Interviewer: The target is an Immunity protein 45 domain-containing protein from Hyphomicrobiales.

Target sequence: MVRLTETAAEALWVGDILRLPENYDLGPGSPPVDLIVYEPNDAECGLGLLVISGYKAGLIYALLPLPSLLKGTRALDLGWLKDNWDRWFCYEHGDDMRVIDINETLVFAWDKRTIEGKA

Starting minibinder: SKHGLSFKVIIYKSTYEHDGVIITVIIDIKNLKDKKIKKFSKVLRLVNPESEQEVKDGLEEVIDEIQEHFEIKGIKEFMLSILLKNTLEVINQ

The predicted pose of the binder on its target:
Amino acid sequence: MVRLTETAAEALWVGDILRLPENYDLGPGSPPVDLIVYEPNDAECGLGLLVISGYKAGLIYALLPLPSLLKGTRALDLGWLKDNWDRWFCYEHGDDMRVIDINETLVFAWDKRTIEGKA
Amino acid sequence: SKHGLSFKVIIYKSTYEHDGVIITVIIDIKNLKDKKIKKFSKVLRLVNPESEQEVKDGLEEVIDEIQEHFEIKGIKEFMLSILLKNTLEVINQ
């Protein structure tokens, strides 16, 4: 796994993981939060982020907007993500909004299995 | 038997120092008649990763949701056999 700011990749694809450095609801020292890139199958959205770690696993973190897509694909444009990080990866602290630390955010992929069929 | 559905399933295994093994199952069901897609997901937080029964119980929950949503019967044994086999293989790799 590599830092989001250091990866050579242009995009994250379905199944790729974005690791936030902590659970912002629980504060400093909390475990990292893993988000998986998934396909929401909504023509009005880009890709979504689903929580896959901790007891919030299974909740939708965000449905990203169409401009988040790398042109000509259904992949999350990392250039867009870095440019729009402050808008989409922020949290409340008292009356202020603060930004999740992009420099401590990691990207990687788990092994996956795909099955297709009819019923 | 056919119910006019196609499915695509993605199974992820995540291993965490604190949480152990978490299995994420994402199921896209396409109604072949109207081409609409409904997404179902299940996150399995395995107390015992070696427990086939914990995996089976979790997969049955999502299959029950599919059957309820589409108002169908008779897919449980078929889908469970496919999902359980593949999920256990993912867990053990």

Designer: Every structure and outcome here is a computed prediction, plausible but unconfirmed by measurement.

Interviewer: Tell me whether the mutant with isoleucine in place of the binder's Val43 gains or loses predicted affinity.

Designer: Neither; predicted affinity is about the same, so valine stays. On the binder's third strand, valine rests against the target's Ala57 and Gly58, while the larger isoleucine meets its Ile52, apparently an even trade.

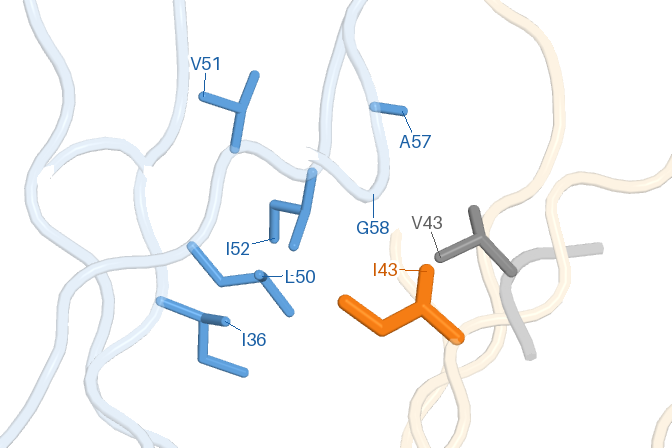
Isoleucine (orange) in place of Val43 (gray), with target residues including Ile52, Ala57 and Gly58 in blue. Each close-up shows one of several predicted models, with close polar atoms joined by dashes; some don't hold up in repeat predictions, and the text doesn't count them.

Interviewer: Might valine in place of Ile26 make this a weaker binder in the model?

Designer: Yes, it is predicted to be weaker and is dropped. Isoleucine, on the second strand, only grazes the target's Tyr38, yet with valine no reliable binding arrangement emerges. So faint a contact hardly explains the loss.

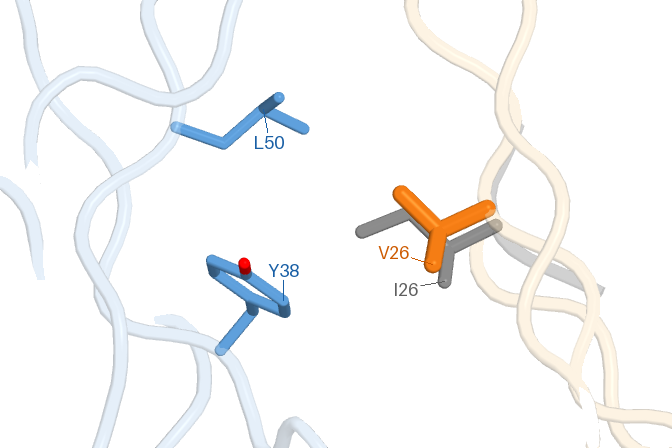
Valine in place of Ile26, with target Tyr38 and Leu50.

Interviewer: Is the binder expected to bind better with tyrosine in place of Phe7, phenylalanine in place of Tyr12 and valine in place of Ile82?

Designer: Yes, far better by prediction, making this the best design so far. On the first strand, Tyr7 still lies along the target's Glu116 to Lys118. Phe12, lacking a hydroxyl, loses the hydrogen bond to target Gly15 but meets target Trp110. Position 82, in the second helix, still just brushes target Ile115. The binder also gains contacts with the target's Val14 and Ile52. Better nonpolar packing may be responsible, but no single change can take the credit.

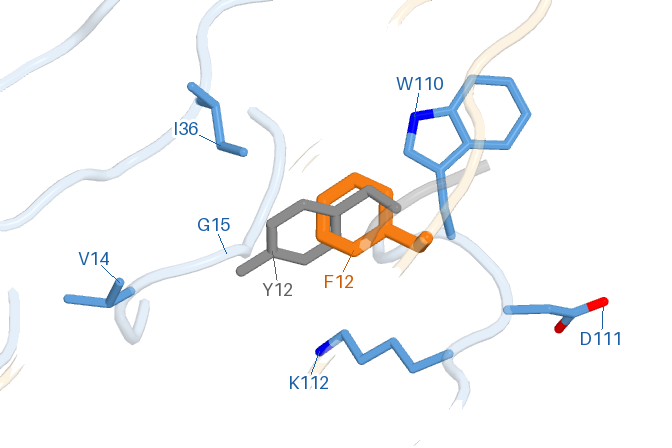
Phenylalanine in place of Tyr12, with target Gly15, Ile36, Trp110 and Lys112.

Interviewer: Does that design gain or lose modelled affinity with glutamine in place of Val9?

Designer: It loses a great deal in the model, so valine stays. Val9 pairs its backbone with the target's Ile115 and nestles against it, whereas the mutant has no dependable placement. A polar, flexible side chain probably suits this spot poorly.

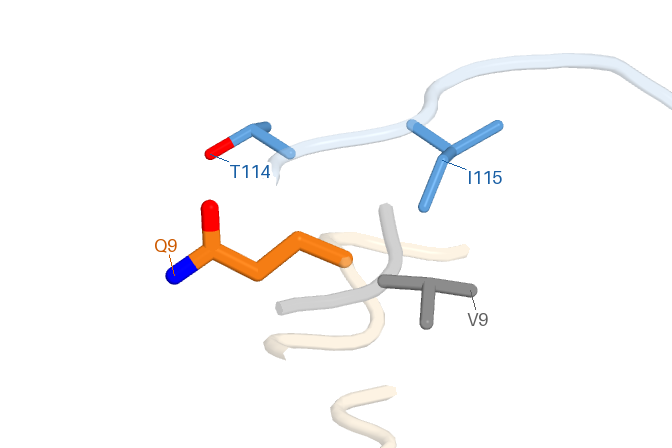
Glutamine in place of Val9, overlaid on the earlier pose, with target Thr114 and Ile115.

Interviewer: I wonder whether lysine in place of the binder's Glu50 weakens predicted binding.

Designer: It is predicted to be stronger, in fact, and becomes the best design so far. Neither residue at this loop position touches the target steadily, so the charge reversal presumably acts indirectly. Elsewhere, binder Ile10 moves from target Lys112 to Trp110, binder Ser14 gains a hydrogen bond to target Gly54, and binder Ile11 loses one to target Arg113.

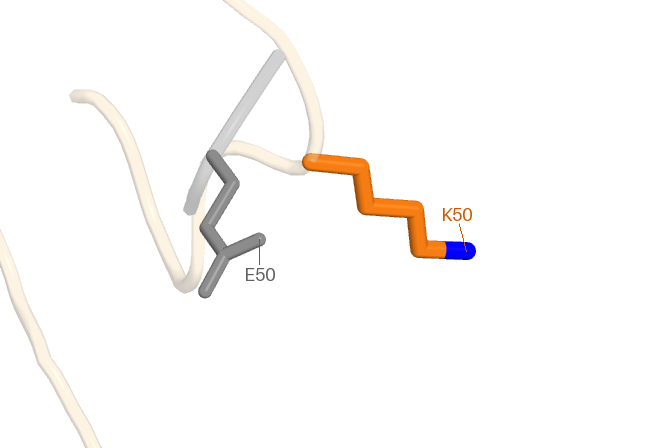
Lysine in place of Glu50, with the old binder overlaid on the new pose and no target residue close enough to draw.

Interviewer: Is predicted binding better with isoleucine in place of the binder's Val82?

Designer: No, it is computed to be about the same, and valine remains. Both merely skim the target's Ile115. This reversal suggests that the earlier triple mutant owes its gain to position 7, position 12 or both.

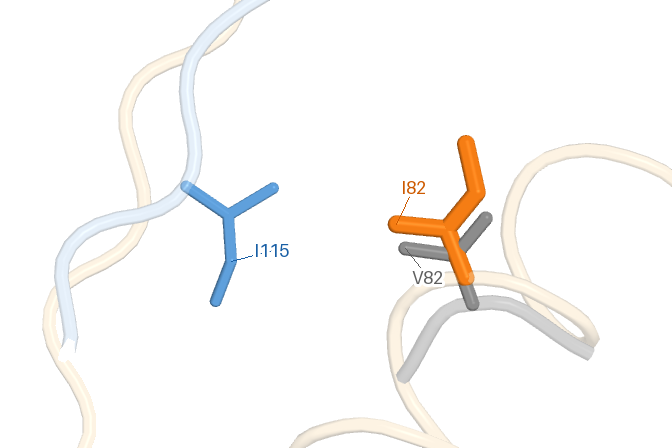
Isoleucine in place of Val82, with target Ile115.

Interviewer: Tell me whether the binder gains or loses computed affinity with isoleucine in place of Ser14.

Designer: Computed affinity falls sharply, so serine stays. This first-strand serine hydrogen-bonds to the backbone of target Gly54, while the mutant cannot be placed with confidence. Added bulk or the missing hydroxyl could be the cause.

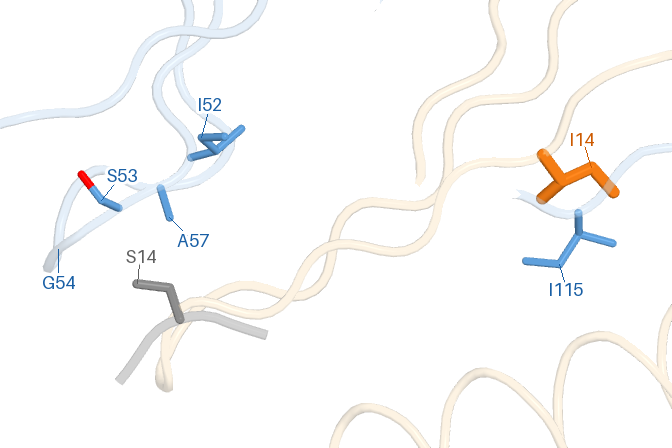
Isoleucine in place of Ser14, overlaid on the earlier pose, with target Ile52, Ser53 and Gly54.

Interviewer: Would you expect a weaker binder with methionine in place of Lys2, phenylalanine in place of Ile10 and phenylalanine in place of Tyr16?

Designer: Yes, a far weaker one is predicted, and none is kept. On the first strand, Phe10 exchanges isoleucine's contact with target Trp110 for the target's Val14, Gly15, Ile36 and Thr114. In the binder's loops, position 2 still grazes target Ala119 and position 16 still meets target Tyr55. Binder Ser14 loses its hydrogen bond. New contacts evidently need not mean a better fit, though the blame cannot be assigned to one change.

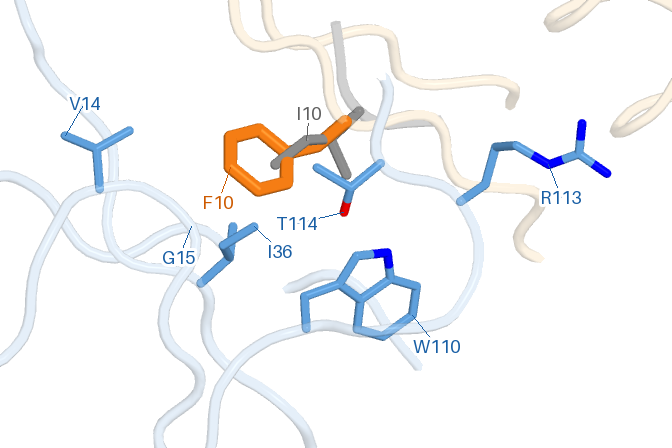
Phenylalanine in place of Ile10, with target Val14, Gly15, Ile36 and Thr114.

Interviewer: Does the modelled binder bind better with lysine in place of Thr24?

Designer: No, far worse by prediction, so threonine stays. From the second strand, it sits against target Gly58 and hydrogen-bonds to its backbone. Lysine hardly reaches the target's Val14 and Trp110, and the binder shifts, taking its Phe12 off target Ile36 and Ile52. A long, charged side chain probably does not fit here.

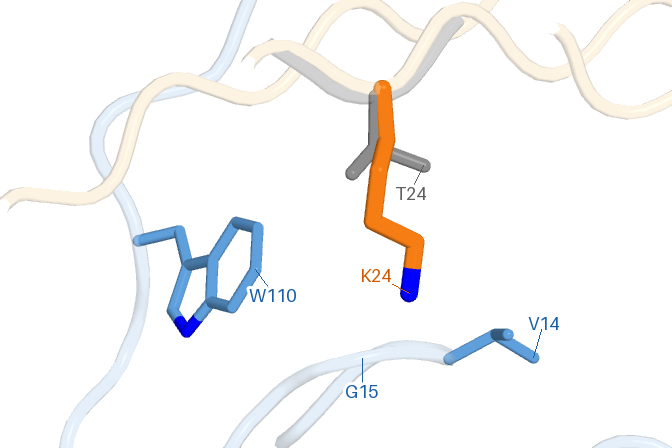
Lysine in place of Thr24, with the old binder overlaid on the new pose beside target Val14, Gly15 and Trp110.

Interviewer: Does aspartate in place of the binder's Tyr7 raise or lower predicted affinity?

Designer: It lowers predicted affinity greatly and is discarded. Tyrosine covers the target's Ile115 to Lys118, with a backbone hydrogen bond to its Gly117. Aspartate yields no trustworthy complex, perhaps because it offers little packing surface and brings negative charge near target Glu116.

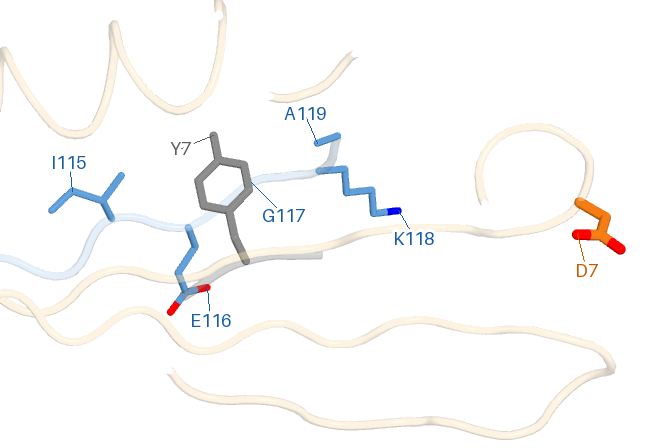
Aspartate in place of Tyr7, overlaid on the earlier pose, with target Ile115 to Ala119.

Interviewer: Might methionine in place of Tyr16 make the binder weaker in the model?

Designer: Yes, much weaker in the model, so tyrosine stays. It leans on the target's Tyr55, whereas methionine finds no lasting partner. The binder shifts, and its Ile10 and Ser14 lose their contacts with target Trp110 and Gly54. The tyrosine may help anchor this loop.

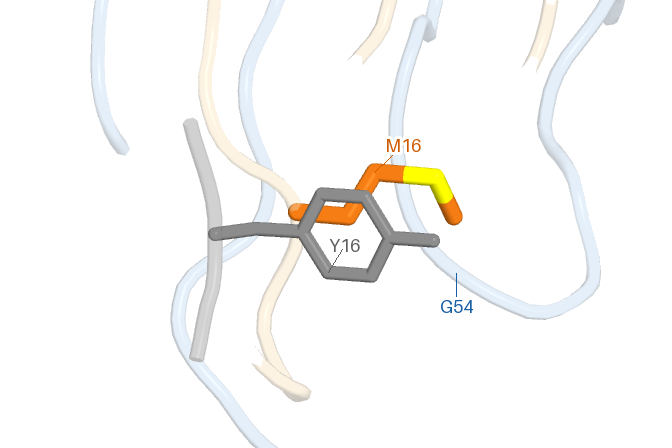
Methionine in place of Tyr16, with the old binder overlaid on the new pose beside target Gly54.

Interviewer: Is the binder predicted to bind better with isoleucine in place of Phe12?

Designer: Yes, predicted binding improves, and this is now the best design so far. Phenylalanine touches the target's Ile36, Ile52 and Trp110; isoleucine touches its Gly15, Trp110 and Lys112. Binder Ile11 regains its backbone bond to target Arg113, and binder Ser14 switches from target Gly54 to Trp110. Isoleucine branches near the backbone and favors strands, which may help the pairing.

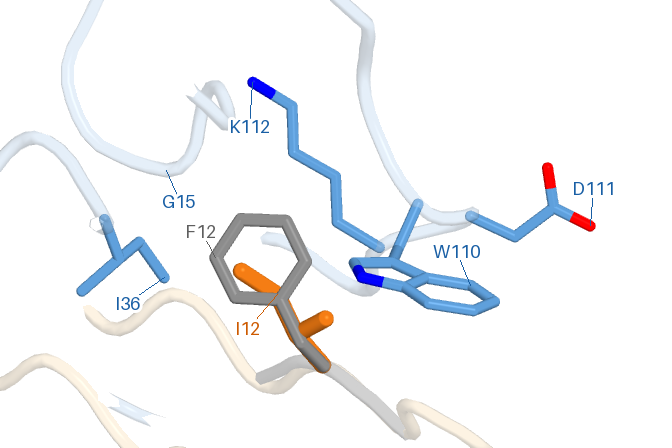
Isoleucine in place of Phe12, with the old binder overlaid on the new pose beside target Gly15, Trp110 and Lys112.

Interviewer: Tell me whether the binder gains or loses expected affinity with tyrosine in place of Lys2, methionine in place of Leu5 and tryptophan in place of Val90.

Designer: Expected affinity drops steeply, and all three are rejected. Beforehand, Lys2 brushes target Ala119, Leu5 bonds to that residue's backbone, and Val90, in the second helix, rests on target Arg113. Afterward the binder shifts and none of the three holds a steady contact. Tryptophan's bulk is one suspect, but its effect is not isolated.

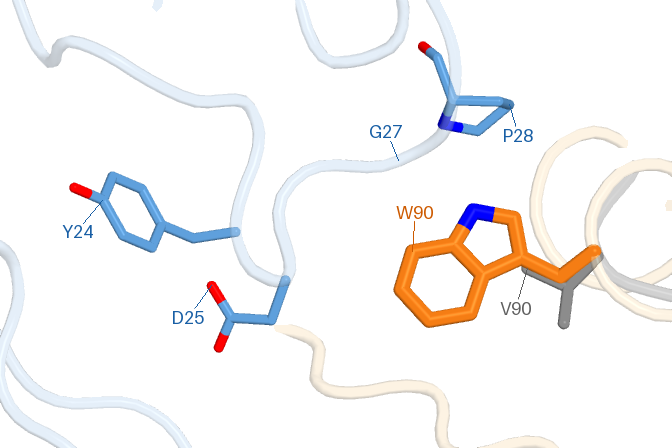
Tryptophan in place of Val90, with the old binder overlaid on the new pose beside target Tyr24, Asp25, Gly27 and Pro28.

Interviewer: I wonder whether the binder is predicted to weaken with proline in place of Lys39, glutamine in place of Arg45 and arginine in place of Gln93.

Designer: Yes, it is predicted to be weaker, so none carries forward. On the third strand, Pro39 gives up lysine's salt bridge to target Glu39, though also its closeness to the like-charged target Arg74. Gln45 keeps arginine's packing against the target's Ile52 and Ala57 and adds hydrogen bonds to the backbone of its Val51 and Gly58. At the binder's end, Arg93 puts positive charge beside target Arg113, which glutamine only grazes. Poorer charge matching, or proline disturbing the strand, may outweigh the new bonds.

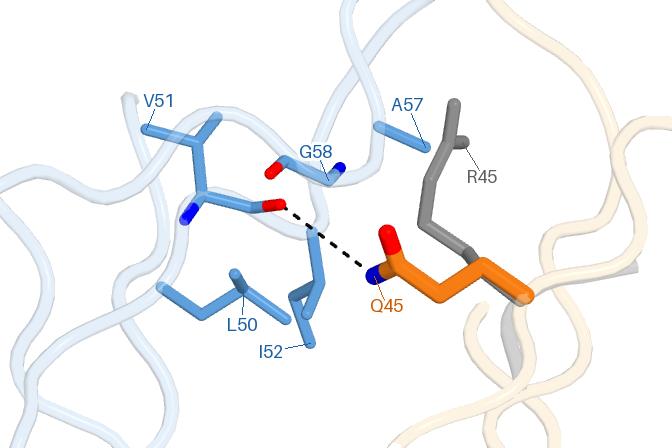
Glutamine in place of Arg45, with target Val51, Ile52, Ala57 and Gly58.

Interviewer: Is computed binding better with glutamine in place of the binder's Tyr7?

Designer: No, computed binding is far worse, and tyrosine stays. Its packing along the target's Glu116 to Lys118 gives way to an uncertain placement. Since neutral glutamine fares like aspartate, losing the ring is a likelier explanation than charge alone.

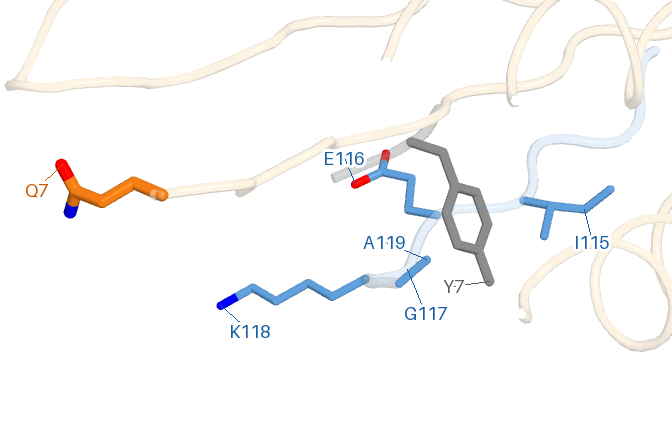
Glutamine in place of Tyr7, overlaid on the earlier pose, with target Ile115 to Ala119.

Interviewer: Does the binder gain or lose modelled affinity with valine in place of Lys8?

Designer: It loses heavily in the model, so lysine remains. This first-strand lysine lies against the target's Thr114 and Glu116, and valine gives no convincing complex. Although valine favors strands, lysine's reach, and perhaps its charge near the glutamate, seems to matter more.

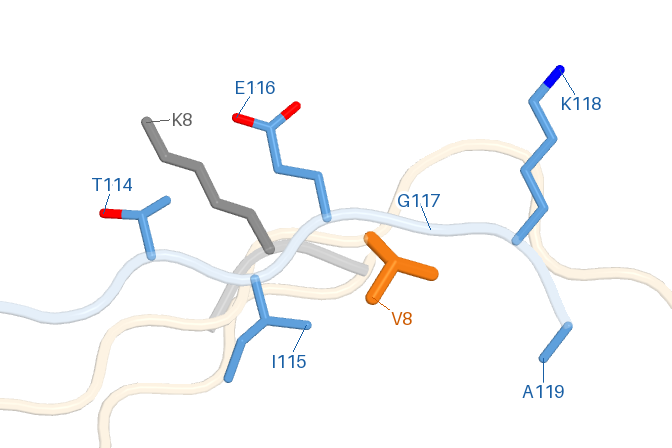
Valine in place of Lys8, overlaid on the earlier pose, with target Thr114 to Ala119.

Interviewer: Would glutamate in place of His18 be expected to make a weaker binder?

Designer: Not weaker, just about equivalent by prediction, so histidine stays. Both touch the target's Ser30 from a loop. Glutamate adds a hydrogen bond to it, which may do little more than replace one to water.

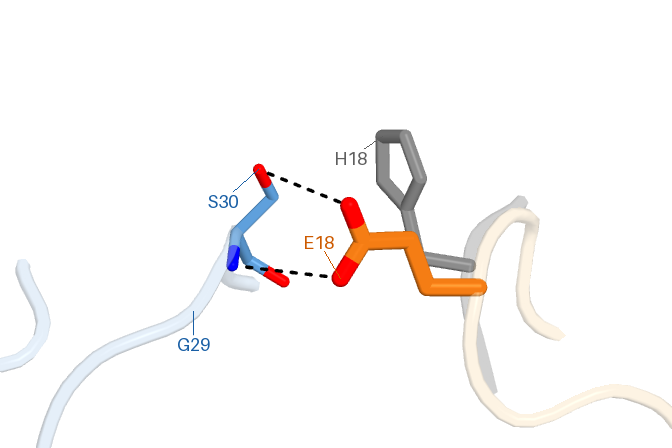
Glutamate in place of His18, with target Gly29 and Ser30.

Interviewer: Which design is best overall?

Designer: The one with tyrosine in place of Phe7, isoleucine in place of Tyr12, lysine in place of Glu50 and valine in place of Ile82. It is predicted to bind far better than the starting design, with a confidently modelled interface.

Its sequence: SKHGLSYKVIIIKSTYEHDGVIITVIIDIKNLKDKKIKKFSKVLRLVNPKSEQEVKDGLEEVIDEIQEHFEIKGIKEFMLSVLLKNTLEVINQ

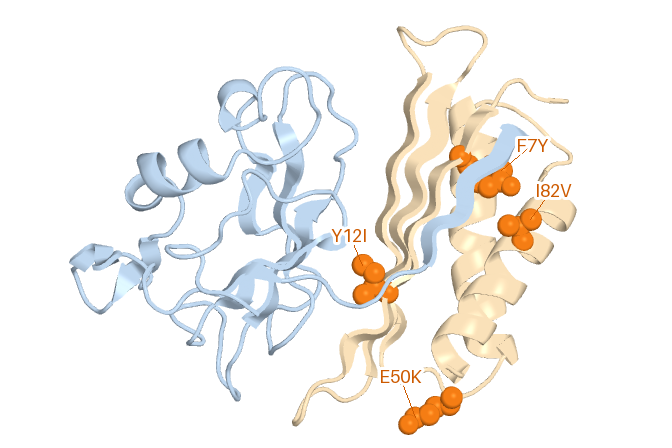
The whole final complex, with the target pale blue, the binder pale orange and side chains that differ from the start as orange spheres.

Interviewer: So what does this target want from a binder?

Designer: The predictions favor a first strand whose backbone pairs with the target's Arg113 to Ala119. Along that binder strand, they favor an aromatic ring at 7, lysine at 8, branched nonpolar residues at 9, 10 and 12, and a small, polar serine at 14. Beyond it, they prefer keeping the binder's Tyr16, Thr24 and Ile26, and choose lysine over glutamate at 50 for no clear reason.

In the best model, the binder's Asn86, Glu89 and Val90 gather around target Arg113, and its Lys39 forms a salt bridge with target Glu39, though none is tested alone. The swaps tried at binder positions 18, 43 and 82 matter little. The predictions argue against losing the ring at 7 or 16, shortening 8, making 9 polar, or putting larger side chains at 14 and 24.